Antibody variants against a Bradyrhizobium helix-turn-helix regulator

The target was a helix-turn-helix transcriptional regulator from Bradyrhizobium, or possibly one domain of it: MIDGGALDDASVAALADRLGVSSRHLARLFERYVGASPQQVAKTRRVQRAKRLLDETTEPLAQIAYRAGFGSVRQFNAAFRELYGRSPSSIRHRLKVFA

The starting binder was an antibody Fv: VH: QVQLVQSGAEVKKPGASVKVSCKASGYTFTDHFLHWVRQAPGQGLEWVGWIDPDSGAHFYAQKFRGRVTMTRDTSISTAYMELSRLRSDDTAVYYCARLAYNVDPDDPGYWGRGTLVTVSS VL: QAVLTQPPSVSGAPGQRVTISCTGSSSNGGVSEYVHWYQQLPGTAPKLLIYGTSNRPSGVPDRFSGSKSGTSASLAITGLQAEDEADYYCQSHDTKSAREVFGGGTQLTVL

Predicted complex (target, then binder):
């Protein structure tokens, strides 16, 4: 139940409703058993989707941020740097150098 | 708080161009995609495209490619949509908007009041 | 490309419950799991009513609610009031084509 799209915030609220618990209670269970909040896991999943798009396509960064479900390129860059320790553009530069 | 202030109504002849402006305030202009959506009289909402104000990158609905240009000036927090080779069926109210994307409560949708563009001979 | 289908109109008497459906279909993929709803009062810009399928922004009464099952989303309005007479649009994100999709709109009439 917790893999795939179930971890988005809309999916988190729907999952809480399906399980008969509040969103706060579900967040507490996630932190206890997963070590991260549902919102943090959902954000990580969006960043990982963006990483796959970066690896698999030549699309502009704005389009990748949009497709991954971010409300701006700035939000995307911040979340990406938080997870991977570097910017999306630096990842593409390194791939270009190796190719 | 968040406001999207659009330029005034325009009357154009077929074949002309129109440029509509949208000035943002109450938030950091470069932090959010901005959309253009139009509504012909008595009709539904039709998405035109988006711009990333930070980079200037854009994406247009296929129907408008070749006729629409979306730009911005970050120094005055203003986005622009220009539509060329106007036809009578381009008559519509043109909105700029921040649309809802996911479940982020800090990013609710906001709309400008719209700009009526009338294309008549 | 993705398409969102809404009934063209619905009606209800004051105090009643109405629902408005929004059903996704696509020739090259599906719509996002998120569905957003906008209310458009006559002569005004659309206003966000429901985001992320079931969440209400601040200031939206709790008699408005959203839900989704499969490719079909629903807006429910209970305790129907005269000021609810408006057009209602669903919107979803098409992640495969990087575009937004609006439903055709539903005109709600309060009898």
């Amino acid at each position: 139940m917790i893999d795939g799209g179930a971890l988005d915030d809309a999916s988190v609220a729907a999952l809480a409703d399906r399980l008969g618990v509040s969103s706060r209670h579900l967040a507490r269970l996630f932190e206890r058993y997963v070590g991260a909040s549902p919102q943090q896991v959902a954000k990580t999943r969006r960043v990982q989707r963006a990483k796959r798009l970066l690896d698999e396509t030549t699309e502009p960064l704005a389009q990748i941020a949009y497709r991954a479900g971010f409300g701006s390129v700035r939000q995307f860059n911040a979340a990406f740097r938080e997870l991977y320790g570097r910017s999306p553009s630096s990842i593409r530069h390194r791939l270009k150098v190796f190719a | 708080q968040v406001q999207l202030v659009q330029s005034g109504a325009e009357v154009k002849k077929p074949g002309a161009s129109v440029k509509v402006s949208c000035k943002a305030s109450g938030y950091t202009f470069t932090d959010h995609f901005l959309h253009w959506v139009r509504q012909a009289p008595g009709q539904g909402l039709e998405w035109v495209g988006w711009i990333d104000p930070d980079s200037g990158a854009h994406f247009y609905a296929q129907k408008f490619r070749g006729r629409v240009t979306m730009t911005r000036d970050t120094s005055i927090s203003t986005a622009y949509m220009e539509l060329s080779r106007l036809r009578s069926d381009d008559t519509a109210v043109y909105y700029c908007a921040r649309l809802a994307y996911n479940v982020d409560p800090d990013d609710p949708g906001y709309w400008g009041r719209g700009t009526l563009v009338t294309v008549s001979s | 490309q993705a398409v969102l289908t809404q009934p063209p109109s619905v009606s209800g008497a004051p105090g009643q419950r109405v629902t408005i459906s929004c059903t996704g279909s696509s020739s090259n993929g599906g719509v996002s799991e998120y569905v957003h709803w906008y209310q458009q009062l006559p002569g005004t810009a659309p206003k966000l009513l429901i985001y992320g399928t079931s969440n209400r922004p601040s200031g939206v009464p709790d008699r408005f609610s959203g839900s989704k099952s499969g490719t079909s989303a629903s807006l429910a309005i209970t305790g129907l009031q005269a000021e609810d007479e408006a057009d209602y649009y669903c919107q979803s994100h098409d992640t495969k084509s990087a575009r937004e999709v609006f439903g055709g709109g539903t005109q709600l009439t309060v009898l």

Binder residues are marked HC or LC for the heavy or light chain and numbered sequentially along each. Residues without either mark belong to the target. All structures and effects described here came from computational prediction and assessment of the interface, and none was measured.

The site centered on a target helix bearing Ala62, Gln63, Tyr66 and Arg67, the loop from Gly69 to Ser72, and the next helix, bearing Val73 and Arg74. In the starting design, which served as the first lead, HC Phe33, HC His35, HC Trp50, HC Tyr101, LC His93 and LC Glu100 surrounded target Tyr66.

The first mutant, with tyrosine in place of HC Thr30, was predicted to be tolerated, and the lead stayed the same. The threonine had hydrogen bonded to target Arg74, whereas the tyrosine rested against it. Aromatic rings pair well with arginine, so one contact may have replaced another of similar worth.

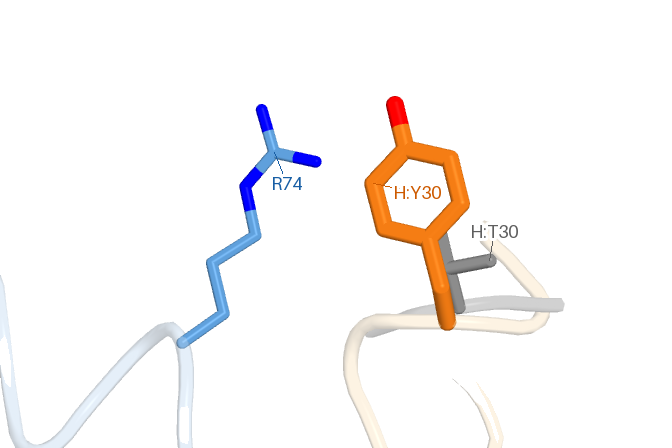
Tyrosine in place of HC Thr30 near target Arg74, with the old side chain gray, the new one orange and the target blue. Here and below, any dashes link polar atoms that lie close in one sampled model; the discussion ignores those that don't recur across predictions.

Lysine in place of HC Ser55, with phenylalanine in place of LC His93, was strongly disfavored by the calculation. The serine had made no lasting contact, but the histidine had lain against target Tyr66 and hydrogen bonded to its backbone, a bond phenylalanine's ring cannot make. The mutant could not be placed reliably on the target, and the pairing left the cause open.

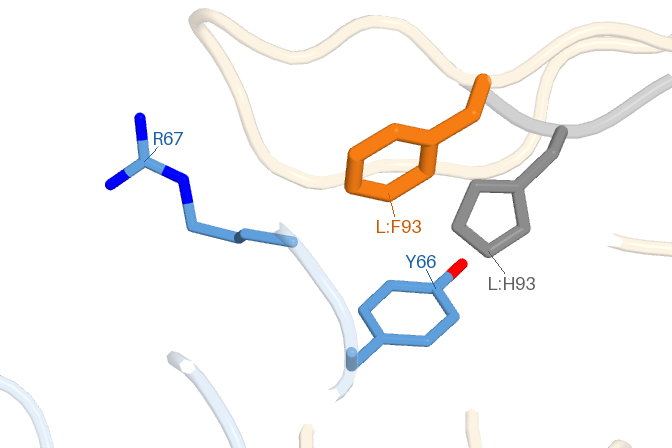
Phenylalanine in place of LC His93, with target Tyr66 and Arg67.

With isoleucine in place of LC Asn55 and glutamine in place of LC Lys96, the modelled interaction hardly changed. The asparagine's faint contact with target Ala10 disappeared, and the glutamine grazed Arg67 as the lysine had. HC Val103 also lost touch with Asp9. Both edited positions appeared peripheral, and neither edit was kept.

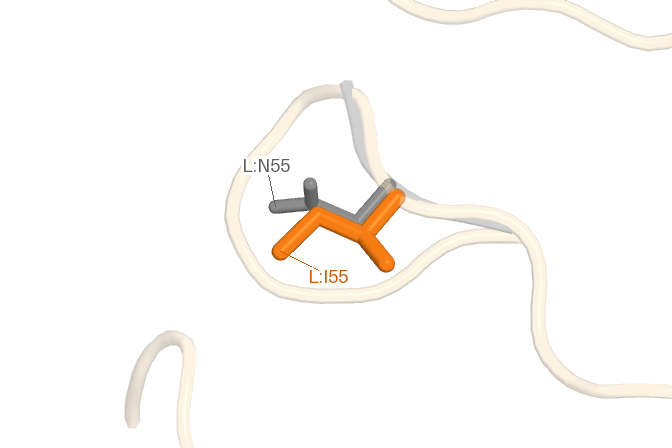
Isoleucine in place of LC Asn55, with no target residue near enough to draw.

Methionine in place of both HC Asp52 and LC Glu100 was predicted to be tolerated, without displacing the current lead. HC Met52 kept the contact with target Val73 and also reached Ala62, while LC Met100 gave up the glutamate's hydrogen bond to Tyr66 and most of its packing. Among other shifts, HC Asp31 gained a backbone hydrogen bond to Val73 and HC Asp104 bonded to Gln75. Gains and losses may have cancelled.

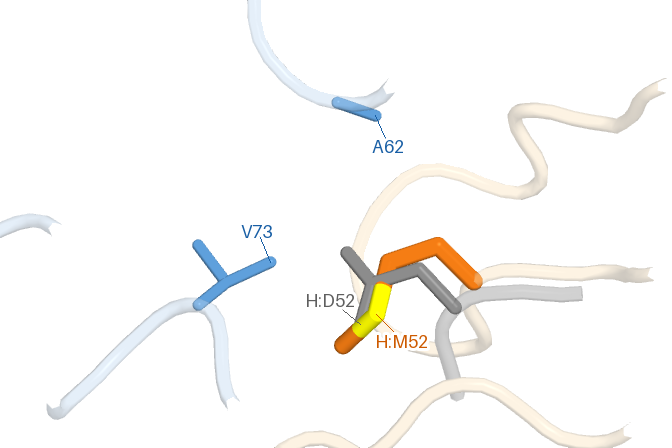
Methionine in place of HC Asp52, with target Ala62 and Val73.

Tyrosine in place of LC His93 was predicted to be severely damaging. The histidine had engaged target Tyr66 through packing and a bond to its backbone, and without it no dependable complex emerged. Tyrosine can also hydrogen bond, but its longer side chain probably did not fit the same geometry.

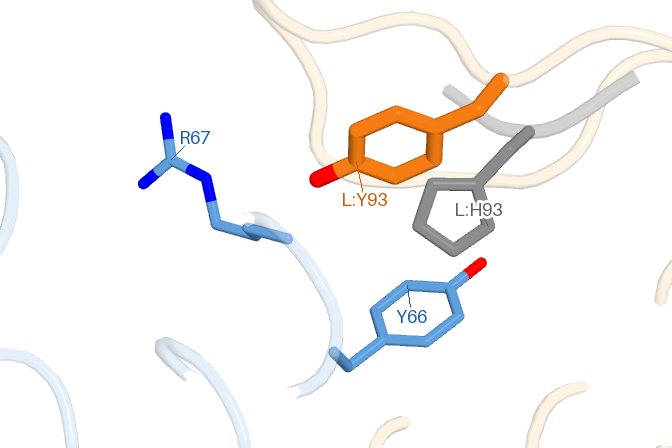
Tyrosine in place of LC His93, with target Tyr66 and Arg67.

Arginine in place of HC Ala57, together with lysine in place of LC Glu33, made the modelled interaction weaker. The alanine had only skimmed target Ala62, and the glutamate had sat near the similarly charged Asp8. Reversing that charge might have seemed helpful, but target Arg45 and Arg49 were also nearby and could repel a lysine. The mutant's placement was too uncertain to confirm this or to separate the edits.

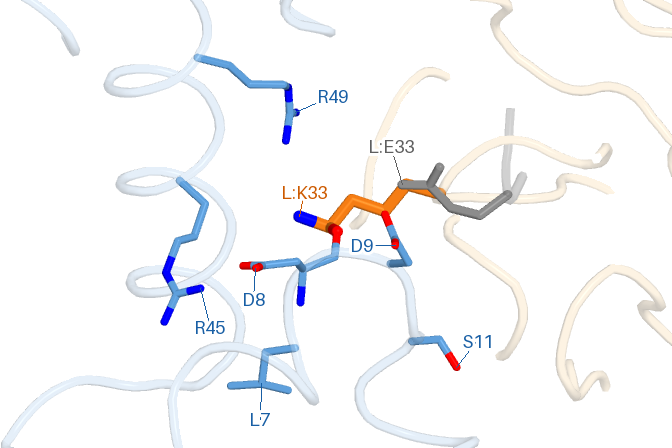
Lysine in place of LC Glu33, with target residues including Asp8, Asp9, Arg45 and Arg49.

Methionine in place of HC Asp52, now with tyrosine in place of LC Glu100, was predicted to diminish binding sharply. No trustworthy arrangement of the complex was found. Because the same HC edit had been tolerated alongside LC Met100, the comparison pointed to the tyrosine, whose rigid ring may have crowded target Tyr66 where the glutamate had bonded to it.

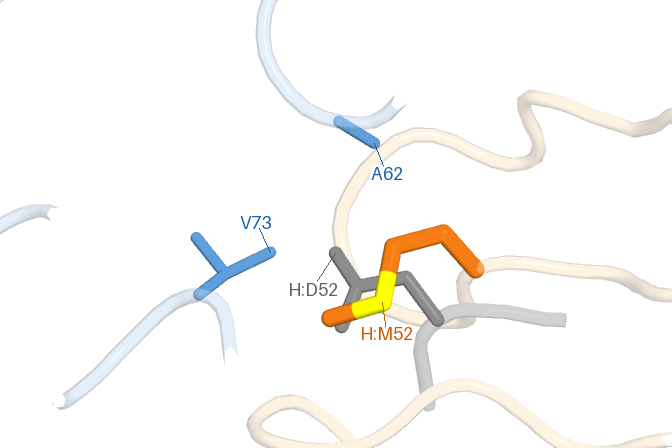
Methionine in place of HC Asp52, shown beside target Ala62 and Val73.

A mutant carrying isoleucine in place of LC Gly52 and serine in place of LC Ala98 was disfavored by the calculation. The glycine had brushed target Ala10, and the alanine had nestled against Gln63 and Arg67. Added bulk or added polarity could have been responsible, but the model was too uncertain for its contacts to explain the result.

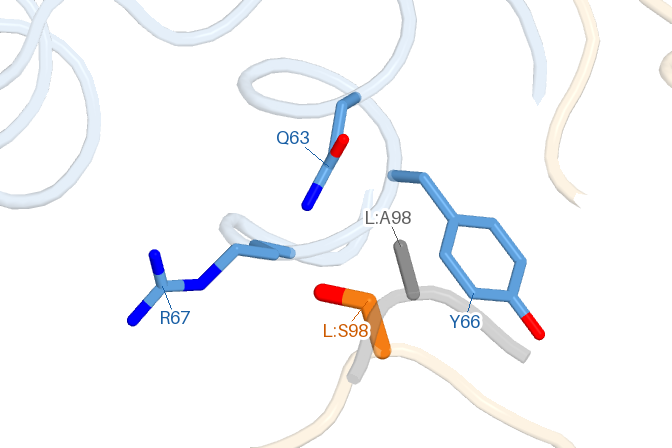
Serine in place of LC Ala98, with target Gln63, Tyr66 and Arg67.

Isoleucine in place of HC Tyr101 was predicted to boost binding greatly, and this mutant became the current lead. The tyrosine had leaned on target Tyr66 and Gly71, whereas the isoleucine settled against Gly69 and Gly71. Glycines leave a loop's backbone exposed, and a compact hydrophobic side chain plausibly fitted that surface better than a long aromatic one. Elsewhere, LC Glu33 was no longer close to the like charge of Asp8, and HC Val103 lost its contact with Asp9.

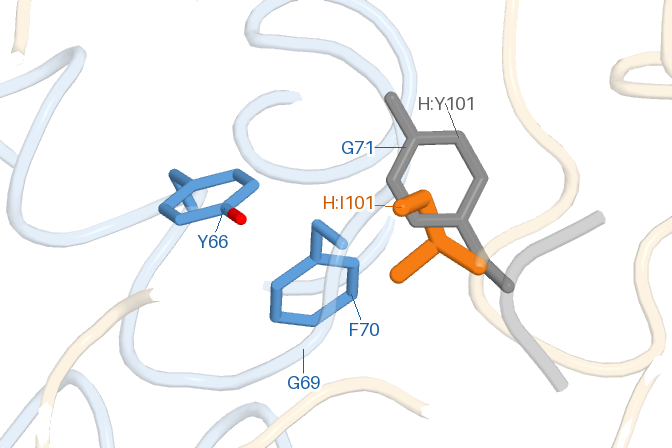
Isoleucine in place of HC Tyr101, with target Tyr66, Gly69, Phe70 and Gly71.

With leucine in place of HC Asp52 and aspartate in place of HC Val103, the modelled interaction got stronger, and both edits joined the current lead. HC Asp52 had been touching target Ala62, and the leucine met Val73, a suitably nonpolar partner. HC Asp103 formed a salt bridge with Arg46, where the valine had merely grazed Asp8. Neighboring contacts shifted too, with HC Ile101 reaching Tyr66 and HC Phe33 leaving Ser72 and Val73. Either edit, or both, could have supplied the gain.

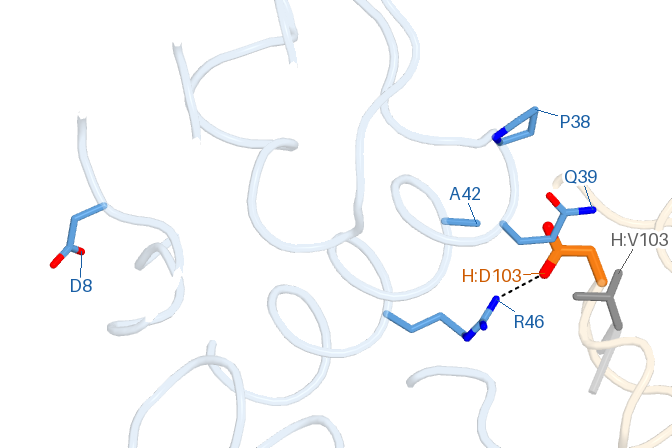
Aspartate in place of HC Val103, with target residues including Asp8, Ala42 and Arg46.

Phenylalanine in place of HC Thr30, combined with valine in place of HC Phe33, was predicted to be highly damaging. The threonine had scarcely reached target Val73, and its replacement found no steady partner. HC Phe33 had covered Ala62, Tyr66 and Gly71 and shared a backbone hydrogen bond with Gly71, but the valine retained only Tyr66. The binder shifted, separating HC Trp50 from Ala62 and HC Phe59 from Gln63.

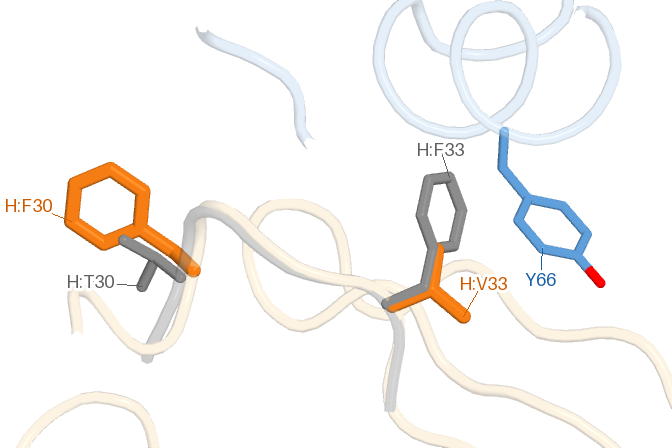
Valine in place of HC Phe33 and phenylalanine in place of HC Thr30, with target Tyr66.

Arginine in place of HC Phe33 and serine in place of HC Asp107 left the modelled interaction far weaker. The aspartate had only lightly touched target Gly71 and Ser72, so exchanging the well-packed ring for a charged side chain seemed the likelier cause. That remained an inference, as the mutant had no reliably predicted position.

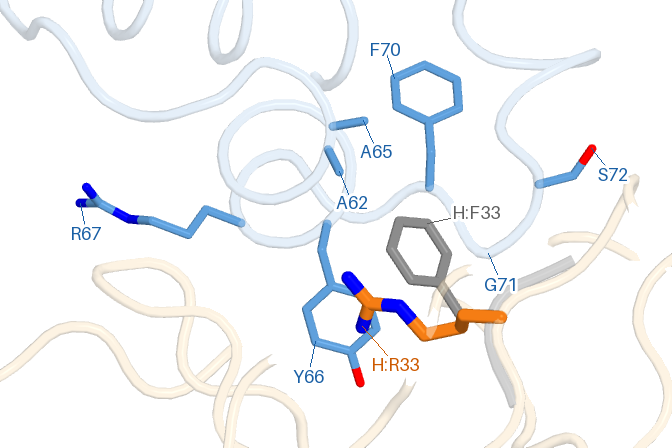
Arginine in place of HC Phe33, overlaid on the current lead's pose with target residues including Ala62, Tyr66 and Gly71.

Asparagine in place of HC Ile101 was predicted to diminish binding. The isoleucine had lain against target Tyr66 and Gly69, while the asparagine contacted Phe70 and Gly71. As the side chains are broadly similar in size, the result suggested that this position needed nonpolar character as well as compactness.

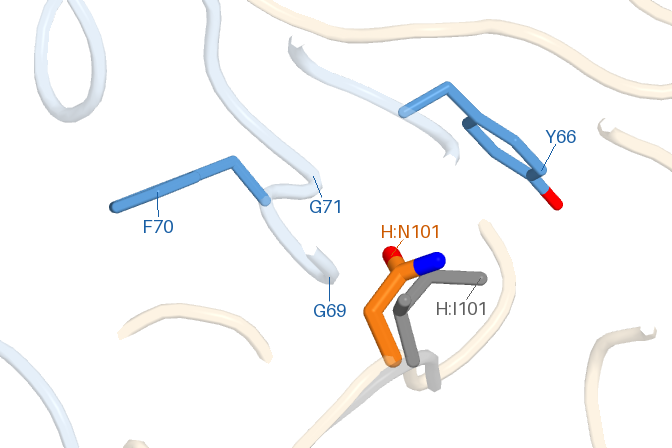
Asparagine in place of HC Ile101, with target Tyr66, Gly69, Phe70 and Gly71.

Asparagine in place of HC Ile101, this time with leucine in place of LC His93, was heavily disfavored by the calculation. The leucine still touched target Tyr66 but lost the histidine's hydrogen bonds to the backbone of Tyr66 and Arg67. The binder moved, and new bonds from the asparagine to the backbone of Tyr66 and Phe70 did not compensate. The drop exceeded that for asparagine alone, implying that packing was only part of the histidine's contribution.

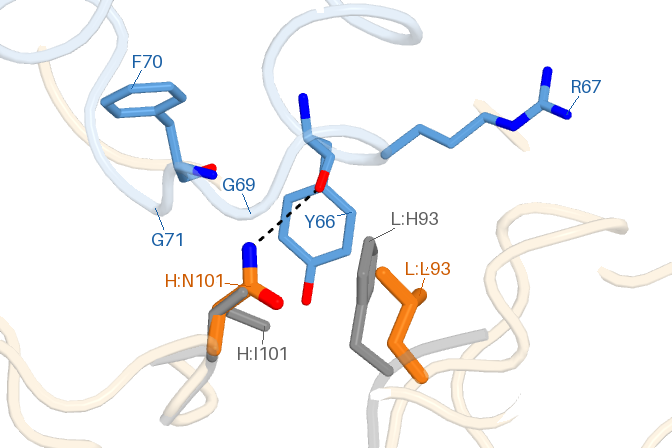
Asparagine in place of HC Ile101 and leucine in place of LC His93, with target Tyr66, Arg67 and Gly69 to Gly71.

On its own, valine in place of HC Phe33 made the modelled interaction much weaker. Again the valine held only target Tyr66 and the binder shifted, with HC Trp50 losing Ala62, and HC Phe59 and LC Ala98 losing Gln63. This edit was thus sufficient for a large loss, probably because a short side chain could not span helix and loop as the ring had.

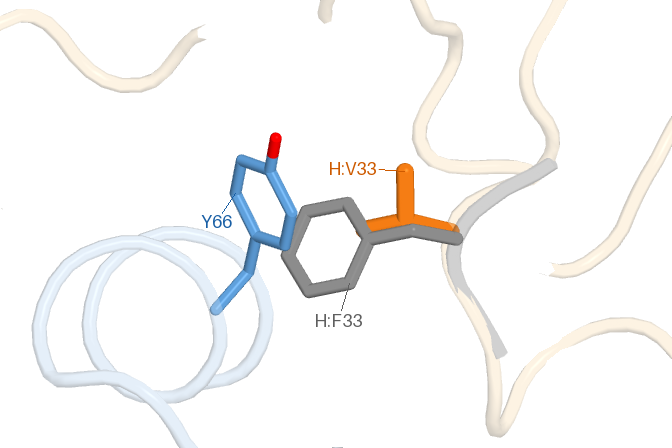
Valine in place of HC Phe33, with target Tyr66.

Serine in place of HC Asp104 was predicted to be neutral and was not carried forward. The aspartate's marginal contact with target Gln75 vanished, while HC Asp106 gained a hydrogen bond to that residue, perhaps making up for any small loss.

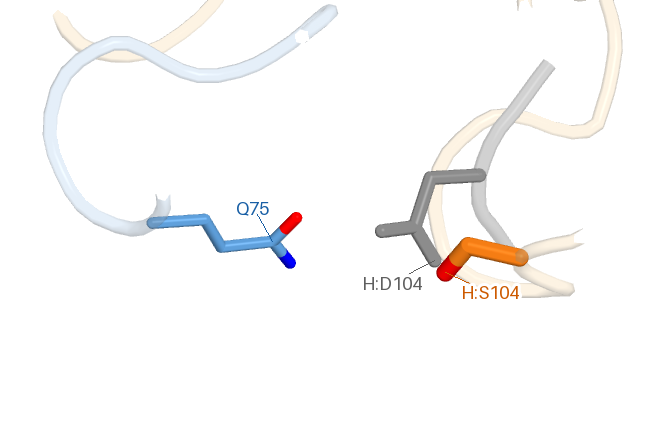
Serine in place of HC Asp104, with target Gln75.

Tryptophan in place of LC Tyr34 and glutamate in place of LC Thr95 left predicted binding about the same, so the current lead stood. Both old residues had been at the fringe of the lead's interface. The tryptophan lay against target Asp9 and Ala42, and the glutamate formed a salt bridge with Arg49 and bonded through its backbone to Arg67. However, HC Ile101 lost Tyr66 and LC Ala98 lost Gln63, which may have offset these additions.

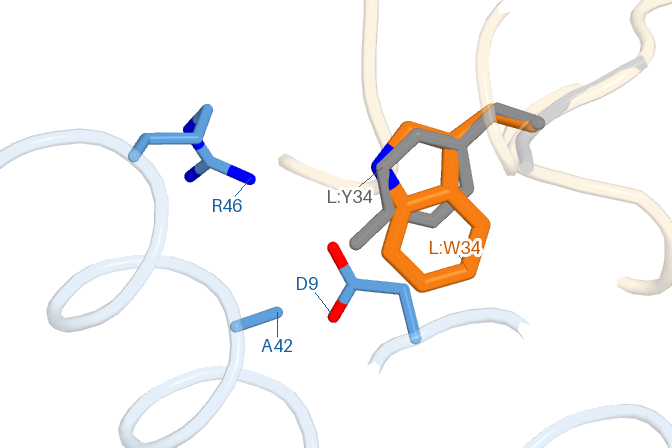
Tryptophan in place of LC Tyr34, with target Asp9, Ala42 and Arg46.

Serine in place of HC Asp103, with glycine in place of LC Glu100, was predicted to be advantageous, and both edits were kept. The serine gave up the salt bridge with target Arg46, and the glycine gave up the hydrogen bond and most of the packing with Tyr66. Meanwhile HC Asp107 came against Gly71 and bonded to its backbone. Smaller side chains may have let the binder settle differently on the loop, although the local contacts did not explain the gain and neither edit was tried alone.

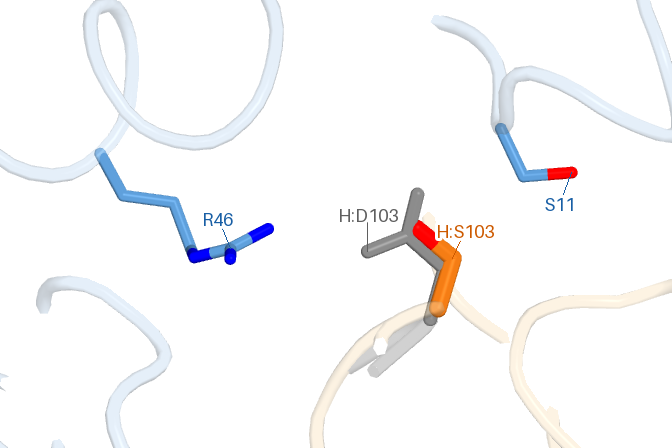
Serine in place of HC Asp103, with target Ser11 and Arg46.

That mutant was the best design overall: VH: QVQLVQSGAEVKKPGASVKVSCKASGYTFTDHFLHWVRQAPGQGLEWVGWILPDSGAHFYAQKFRGRVTMTRDTSISTAYMELSRLRSDDTAVYYCARLAINSDPDDPGYWGRGTLVTVSS VL: QAVLTQPPSVSGAPGQRVTISCTGSSSNGGVSEYVHWYQQLPGTAPKLLIYGTSNRPSGVPDRFSGSKSGTSASLAITGLQAEDEADYYCQSHDTKSARGVFGGGTQLTVL

It differed from the start by HC Leu52, HC Ile101, HC Ser103 and LC Gly100, and its modelled interaction was far stronger, with a confidently predicted interface.

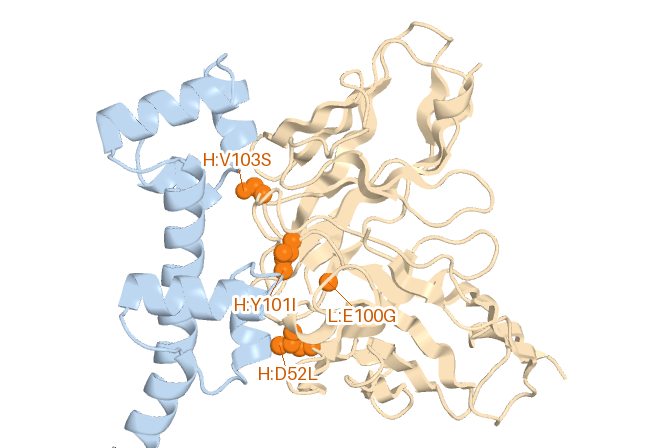
The whole final complex, with the target pale blue, the binder pale orange and side chains that differ from the start as orange spheres.

The predictions favored a binder that enclosed target Tyr66 and hydrogen bonded to the backbone around it. They called for an aromatic ring at HC 33 to span helix and loop, histidine at LC 93 to combine packing with hydrogen bonding, and a compact hydrophobic side chain at HC 101. HC His35, HC Trp50 and HC Phe59, never varied, added packing along the helix, while HC Asn102 and HC Asp107 bonded to the backbone of Gly69 and Gly71. Leucine at HC 52, beside Ala62 and Val73, and small residues at HC 103 and LC 100 were also favored, though only in paired edits.

The choices to avoid, by the same predictions, were valine and probably arginine at HC 33, loss of the histidine at LC 93, tyrosine or asparagine at HC 101, and a bulky ring at LC 100. Extra salt bridges at the rim were no dependable guide to improvement, and the fit around Tyr66 and the glycine-rich loop appeared to matter more.